# Mutating a minibinder against a Thalassobacter invasion protein

Target, the invasion protein from Thalassobacter: MKNHLKTAFAAIAMTVVSIAGASAQDVANNTPFGDWRVSCDAVSVSQTFCQLVQQQTVLDTNELAGRFAAFPAQNGGAILLAQVPIGVYLPGGAVFRLDDKDATPQQEMVWQRCLGPICEAAILLDEATVSQMSSSGAMLFGYRMDSDAEPIVLRVNLNRFGEGIEALRGAQ

Starting minibinder: MKITKKELREELKKHGFDLMGISQLVQFLAIRSGENPEAASRLAIAKMFELADKIKDMPEDEQVEAIAEFLKEFFKEDIEID

Computed backbone of the complex, before any changes:
């Protein structure tokens, strides 16, 4: 005989604990982070390298003024690369400071090499510096083409810079 | 590709034990392995920037050991270092 009382299932939803985590995701080539975009290149059949890139040209000529690349460093923070035209006055340095009202100290990048039409400088940014750069929203980057030339100064947009670095770190 | 630690030392003496020298060595090894040398160099810089600075004052033998361990992990089965 079928009984009139049924097991009440209404009370017990087995609540699956939702693990609502933002998982690290692959970051697609050309994904924008403000004025930065993701640029990915294969290292090998099984390895890819992705970086944030931003380029600035002289408005009237479309000649390169500066190309910037940034990518996460293994132990935190980021590496920033700057490429400038060949012929740069190396002793004048490749320098930047944050574009903020607190007049943060200038930092000097280290020249790595000149190859073809480009000279490249690099700096290791610690996590605090990446955070400060992203918060300030811009930096002023400078170099000279001659010892007595006026410096070339570029305003480099840093909106979402830190977010972009963290997206690349999670994908690696 | 096989390289002895003695051969690695000689290549490092030619290129330098600093970030620039190691980066050039990575490009050379990437070409030999059929990899993208510029992308390999930048990936290597991302992984070793602090390592290069930390080892610069170590004895040469310790620098060679640290760089050998890095290259083994970086190139995996494409390199064997004795």
């Amino acid at each position: 005989m079928k009984n009139h009382l049924k097991t009440a299932f209404a009370a017990i939803a087995m609540t699956v604990v939702s693990i609502a985590g933002a998982s690290a995701q692959d970051v697609a080539n050309n994904t924008p982070f403000g004025d930065w975009r993701v640029s990915c290149d294969a290292v090998s059949v099984s390895q890819t390298f992705c970086q944030l890139v931003q380029q600035q040209t002289v408005l009237d000529t479309n000649e390169l003024a500066g190309r910037f690349a940034a990518f996460p460093a293994q132990n935190g923070g980021a590496i920033l690369l700057a490429q400038v035209p060949i012929g740069v006055y190396l002793p004048g340095g490749a320098v930047f400071r944050l574009d903020d009202k607190d007049a943060t100290p200038q930092q000097e990048m280290v020249w790595q090499r000149c190859l073809g039409p480009i000279c490249e400088a690099a700096i290791l940014l610690d996590e605090a510096t990446v955070s400060q750069m992203s918060s300030s929203g811009a930096m002023l980057f400078g170099y000279r083409m001659d010892s007595d030339a006026e410096p070339i100064v570029l305003r480099v947009n840093l909106n979402r810079f830190g977010e972009g670095i963290e997206a690349l770190r999670g994908a690696q | 590709m096989k390289i002895t630690k003695k051969e690695l030392r000689e290549e490092l003496k030619k290129h330098g034990f600093d970030l620039m020298g190691i980066s050039q060595l990575v490009q050379f090894l990437a070409i030999r392995s059929g990899e993208n040398p510029e992308a390999a160099s930048r990936l290597a810089i991302a992984k070793m920037f602090e390592l290069a600075d930390k080892i610069k004052d170590m004895p040469e033998d310790e620098q060679v050991e640290a760089i050998a361990e890095f290259l083994k992990e970086f190139f995996k089965e494409d390199i064997e270092i004795d």

All structures and binding effects here are computed rather than measured, and only experiments could confirm them.

## 1. I45V+K47R+F74L

Q: Binder I45 rests against target F71 and I79, K47 meets target Q74, and F74 grazes target Q47. How does I45V+K47R+F74L fare?

A: Predicted binding is greatly reduced, so the starting design remains the incumbent, or running best. No reliable complex emerges; shortening I45 may weaken hydrophobic packing.

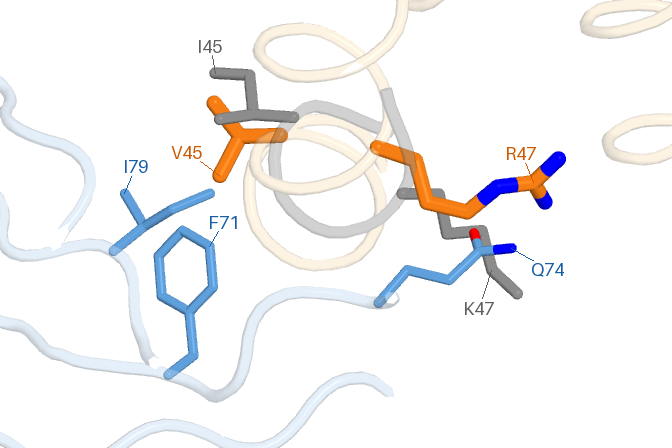
I45V+K47R laid onto the earlier pose near target F71, Q74 and I79, with old side chains gray, new ones orange and target residues blue. Only one of the repeated predictions is pictured each time, with dashes for its possible hydrogen bonds; only those that persist from model to model count as bonds in the text.

## 2. R42E+A46F+K47I

Q: Binder R42 contacts target F49, Q51, F71 and L81, hydrogen-bonding to Q51 and salt-bridging E120. Binder A46 touches target F71 and, like K47, target Q74. What does R42E+A46F+K47I do?

A: It brings a large predicted loss, with no dependable pose. Glutamate may repel target E120, and phenylalanine may crowd the interface.

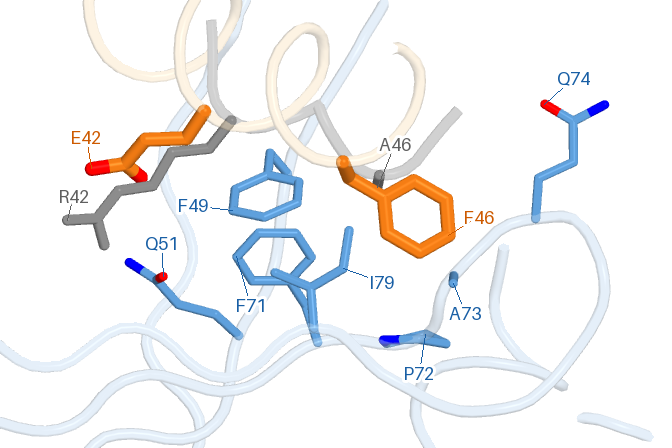
R42E+A46F laid onto the earlier pose near target F49, Q51, F71 and Q74.

## 3. N36D+R42A+F49L

Q: Binder loop residue N36 hydrogen-bonds to the backbone of target A42 and V43, R42 pairs with target E120, and binder F49 covers target I79 and L124. What about N36D+R42A+F49L?

A: The mutant is predicted to be severely damaging and cannot be placed reliably. Removing arginine's long side chain is one plausible cause.

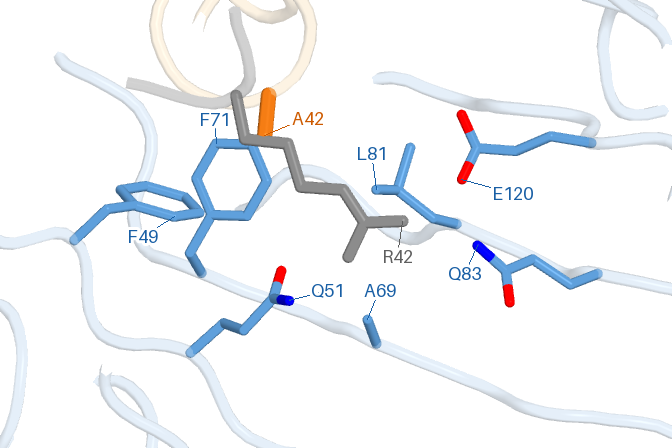
R42A among target F49, Q51, F71, L81 and E120.

## 4. E35P+F49L+F74L

Q: Binder E35 touches target S44, binder F49 meets target I79 and L124, and F74 brushes target Q47. What follows from E35P+F49L+F74L?

A: Predicted binding is essentially unchanged, and the incumbent stays. In a shifted pose, P35 meets target V43 and L49 meets target I79, A122 and I123. Leucine apparently suffices for this hydrophobic patch, suggesting that F74L and F49L were not the main problems in mutants 1 and 3.

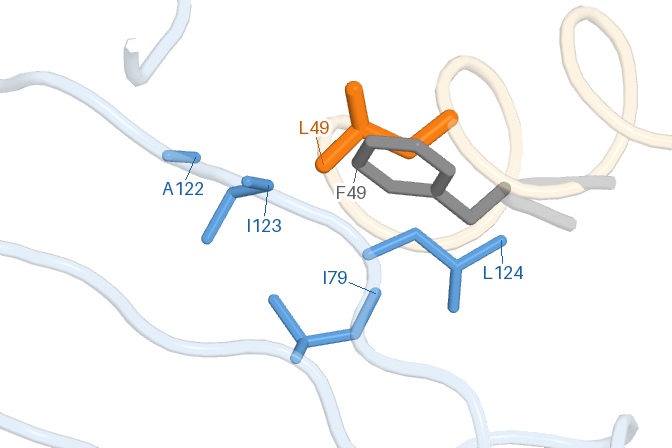
F49L beside target I79, A122, I123 and L124.

## 5. L19A+N36P+F49H

Q: Binder L19 has no lasting target contact, N36 bonds to the target backbone, and binder F49 lies on target I79 and L124. How does L19A+N36P+F49H compare?

A: A large predicted loss follows, leaving the pose uncertain. Proline may disrupt the loop's hydrogen bonds, and histidine may be too polar for the patch.

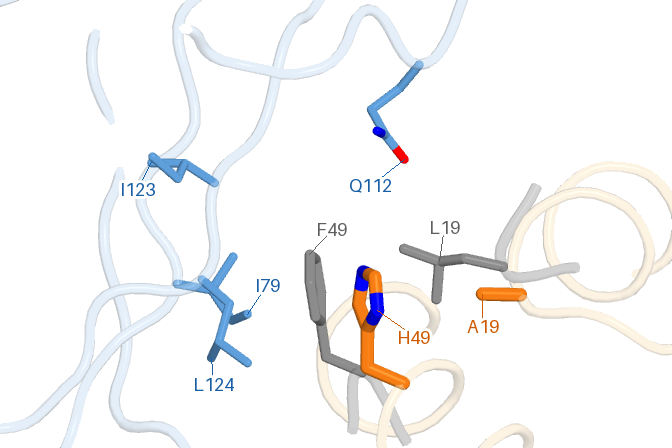
L19A+F49H with target I79, Q112, I123 and L124.

## 6. A40T+R42D

Q: Binder A40 skims target V43, while R42 bonds to target Q51 and E120. What is expected of A40T+R42D?

A: Predicted binding is sharply reduced, with no trustworthy pose. Short, acidic aspartate probably cannot replace arginine near target E120, though A40T may contribute.

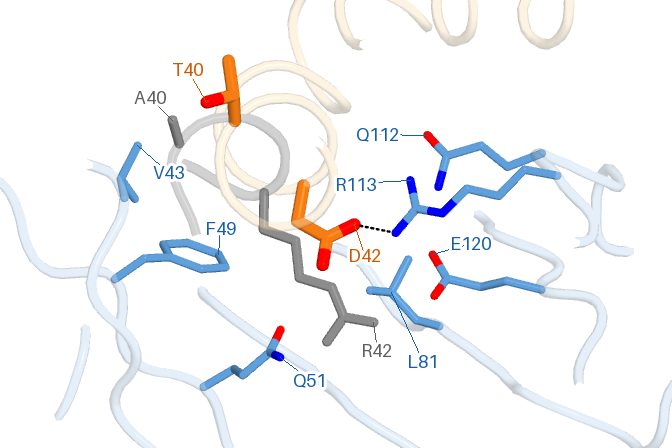
A40T+R42D near target V43, F49, Q51 and E120.

## 7. A40M+R42K+I45V

Q: Along binder helix 3, A40, R42 and I45 face target V43, E120 and I79, respectively, among other residues. What does A40M+R42K+I45V do?

A: It is predicted to be highly damaging, and no convincing complex forms. Keeping the positive charge at 42 is not enough here; any of the three mutations could be responsible.

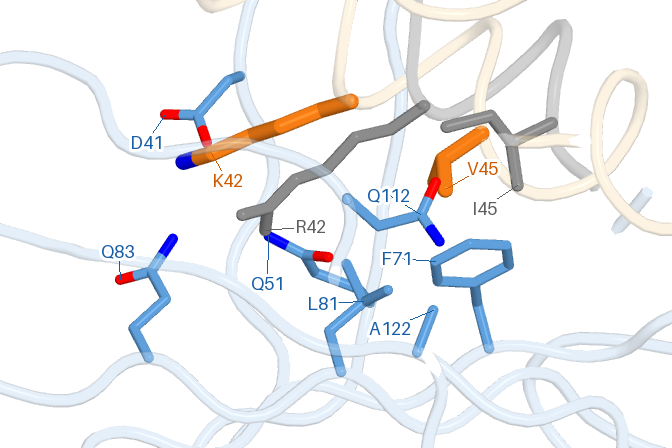
R42K+I45V near target Q51, F71 and L81.

## 8. A39E+A40E+L43A

Q: Binder A39 and, faintly, A40 touch target V43, while L43 leans on target Q47 and F49. How does A39E+A40E+L43A fare?

A: The predicted loss is large and the pose unresolved. Glutamates may fit poorly against nonpolar target V43, and alanine offers less packing than leucine.

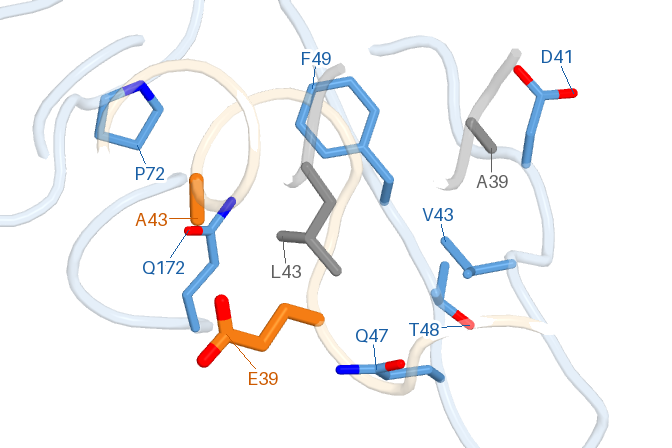
A39E+L43A laid onto the earlier pose near target V43, Q47 and F49.

## 9. L43I+A46L

Q: Binder L43 meets target Q47 and F49; A46 touches target F71 and shares a backbone hydrogen bond with target Q74. What about L43I+A46L?

A: Predicted binding is greatly reduced, without a reliable pose. Together with mutant 2, this suggests little room at binder position 46.

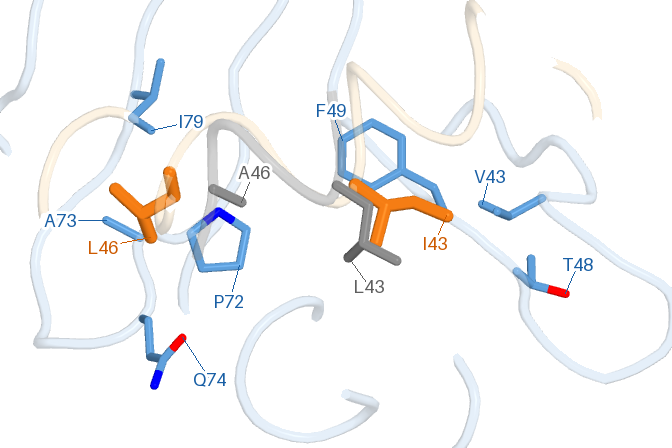
L43I+A46L laid onto the earlier pose near target F49, A73, Q74 and I79.

## 10. S23T+I45M

Q: Binder S23 makes no consistent target contact, and I45 sits on target F71 and I79. What does S23T+I45M do?

A: It gives a predicted gain and becomes the incumbent. M45 contacts target I79 and L81, and binder F49 adds target I123, although E50 leaves target N75. Since T23 still lacks a steady partner, flexible methionine fitting the hydrophobic strands is the likelier explanation.

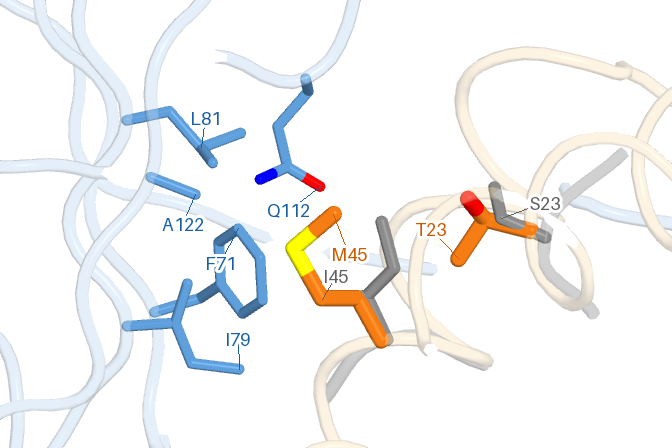
S23T+I45M with target F71, I79, L81 and Q112.

## 11. M20G+V26F+Q27E

Q: In binder helix 2, M20 touches target Q112, V26 has no regular partner, and Q27 hydrogen-bonds to target R113. How does M20G+V26F+Q27E compare?

A: Predicted binding is reduced, so the incumbent holds. E27 salt-bridges target R113, but G20 only grazes target Q112 and R42 loses packing against target Q51. Glycine's missing side chain or phenylalanine's bulk may be the cost.

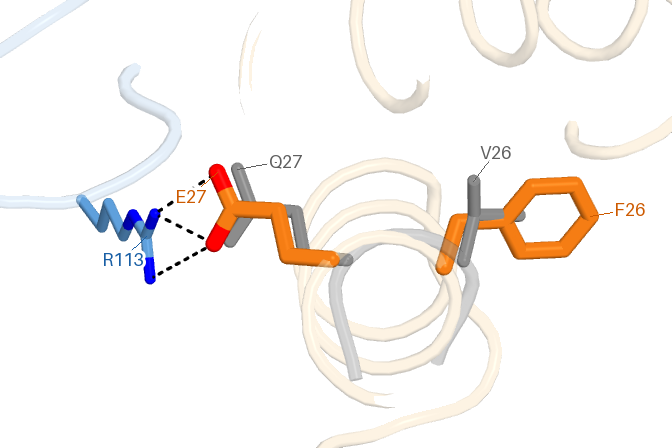
V26F+Q27E near target R113.

## 12. Q27E+R42K

Q: Binder Q27 hydrogen-bonds to target R113, and R42 salt-bridges target E120. What follows from Q27E+R42K?

A: The pair is predicted to be tolerated, but is not carried forward. E27 salt-bridges target R113, while K42 keeps arginine's packing and its bond to target Q51 but loses E120. Binder M45 and F49 also shed some packing. Gains and losses may cancel.

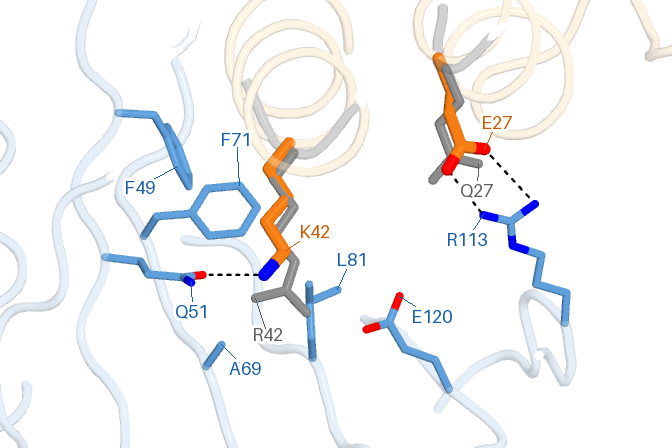
Q27E+R42K with target Q51, F71, R113 and E120.

## 13. M20P+L43Q+D53K

Q: Binder M20 meets target Q112, L43 meets target Q47 and F49, and D53 has no stable contact. What is expected of M20P+L43Q+D53K?

A: This mutant is predicted to be advantageous and takes over as incumbent. P20 contacts target V110 and Q112, and Q43 retains target F49. Binder L19 and T23 also engage V110 and Q112, respectively, while the E35–N36 loop loses some contacts. Proline may seat helix 2 better, but its effect is not isolated.

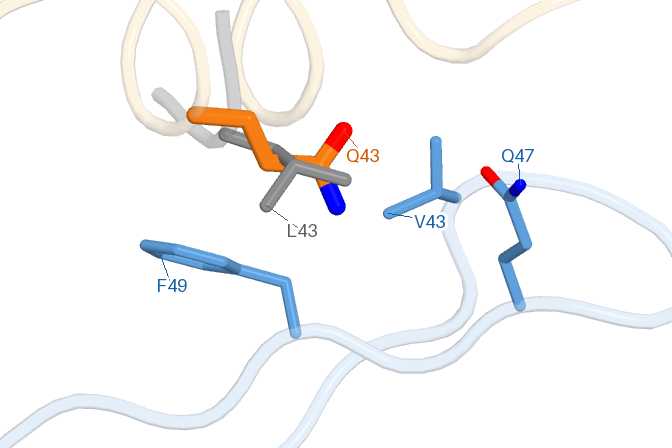
L43Q beside target V43, Q47 and F49.

## 14. M45W+A46S+F49L

Q: Binder M45 touches target I79 and L81, A46 touches target A73 and I79, and binder F49 spans target I79 and A122–L124. How does M45W+A46S+F49L fare?

A: The result is a large predicted loss with no credible pose. As F49L was tolerated earlier, oversized tryptophan or polar serine seems the likelier cause.

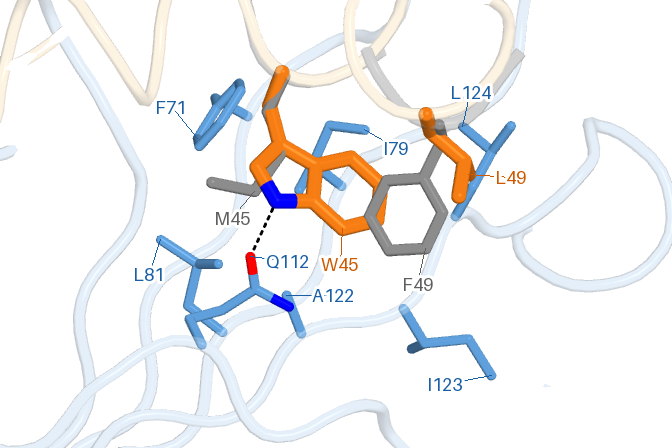
M45W+F49L near target F71, I79, L81 and L124.

## 15. Q27E+R32E+K47E

Q: Binder Q27 hydrogen-bonds to target R113, R32 lacks a persistent contact, and K47 brushes target Q74. What does Q27E+R32E+K47E do?

A: Predicted binding is improved, making this the incumbent. E27 salt-bridges target R113, which binder Q24 now touches, and E47 rests on target Q74. The loop regains its contacts as L19 and T23 lose theirs. Charge complementarity may help, but Q27E also appeared in mutants 11 and 12 without a net gain, so it cannot take sole credit.

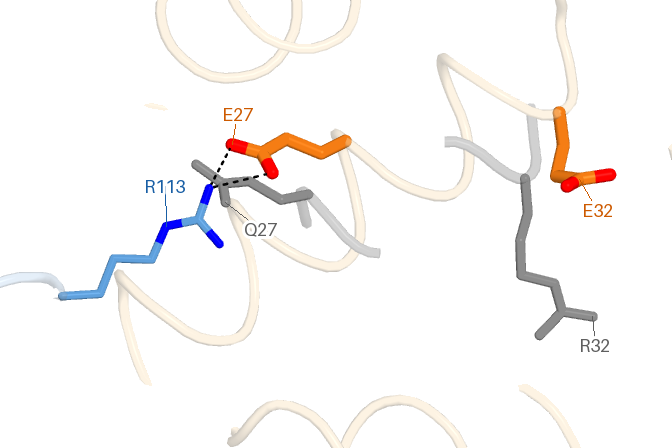
Q27E+R32E with target R113.

## 16. K72E+I79V

Q: Neither binder K72, in helix 4, nor binder I79, in a strand, steadily touches the target. What about K72E+I79V?

A: It is predicted to be damaging, and the incumbent stands. Neither new residue engages the target, yet binder Q24, E35 and N36 lose contacts while L19 and T23 gain some. The mutated sites' contacts do not explain this result.

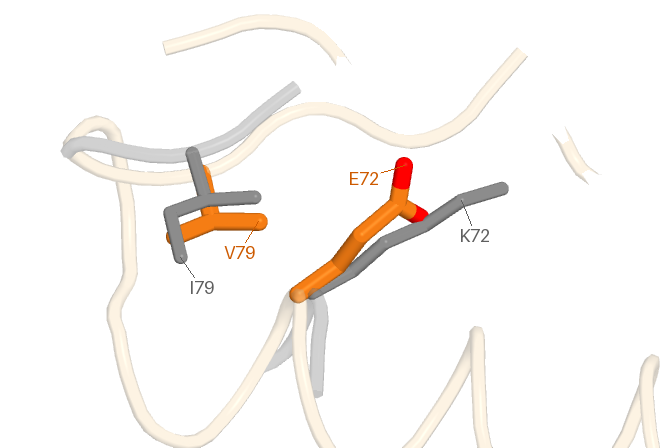
K72E+I79V with the old binder laid onto the new pose and no target residue close enough to draw.

## What the predictions favor

The best design is mutant 15, which carries M20P+S23T+Q27E+R32E+L43Q+I45M+K47E+D53K and shows a large predicted gain over the start, with a confidently modelled interface.

Final sequence: MKITKKELREELKKHGFDLPGITQLVEFLAIESGENPEAASRQAMAEMFELAKKIKDMPEDEQVEAIAEFLKEFFKEDIEID

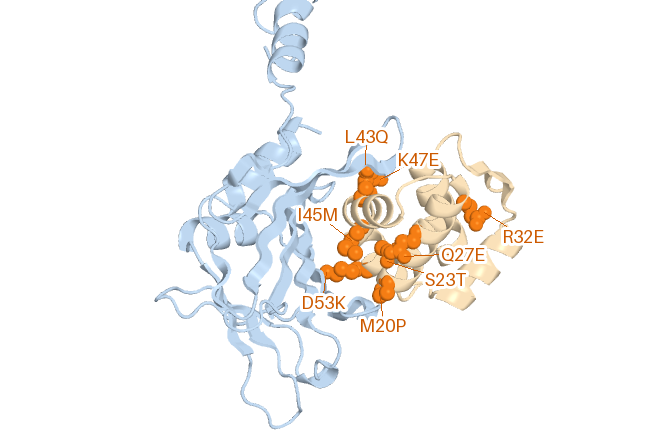
The final complex, with the target pale blue, the binder pale orange and side chains that differ from the start as orange spheres.

Mutations always came in groups, so preferences at single positions are inferences. Binder helix 3 carries most of the interface. The predictions favor a long, positive side chain at 42 near target Q51 and E120, with arginine retained and lysine tolerated in one of two settings. They favor methionine at 45 against target I79 and L81, and phenylalanine or leucine at 49 on the neighboring hydrophobic patch. Leucine or glutamine serves at 43, and small alanines suit 39, 40 and 46.

Around this core, the predictions favor binder N36 bonding to the target backbone, P20 against target Q112, and E27 opposite target R113. They argue against acidic or tiny residues at 42, valine or tryptophan at 45, histidine at 49, replacing N36, and enlarging those alanines.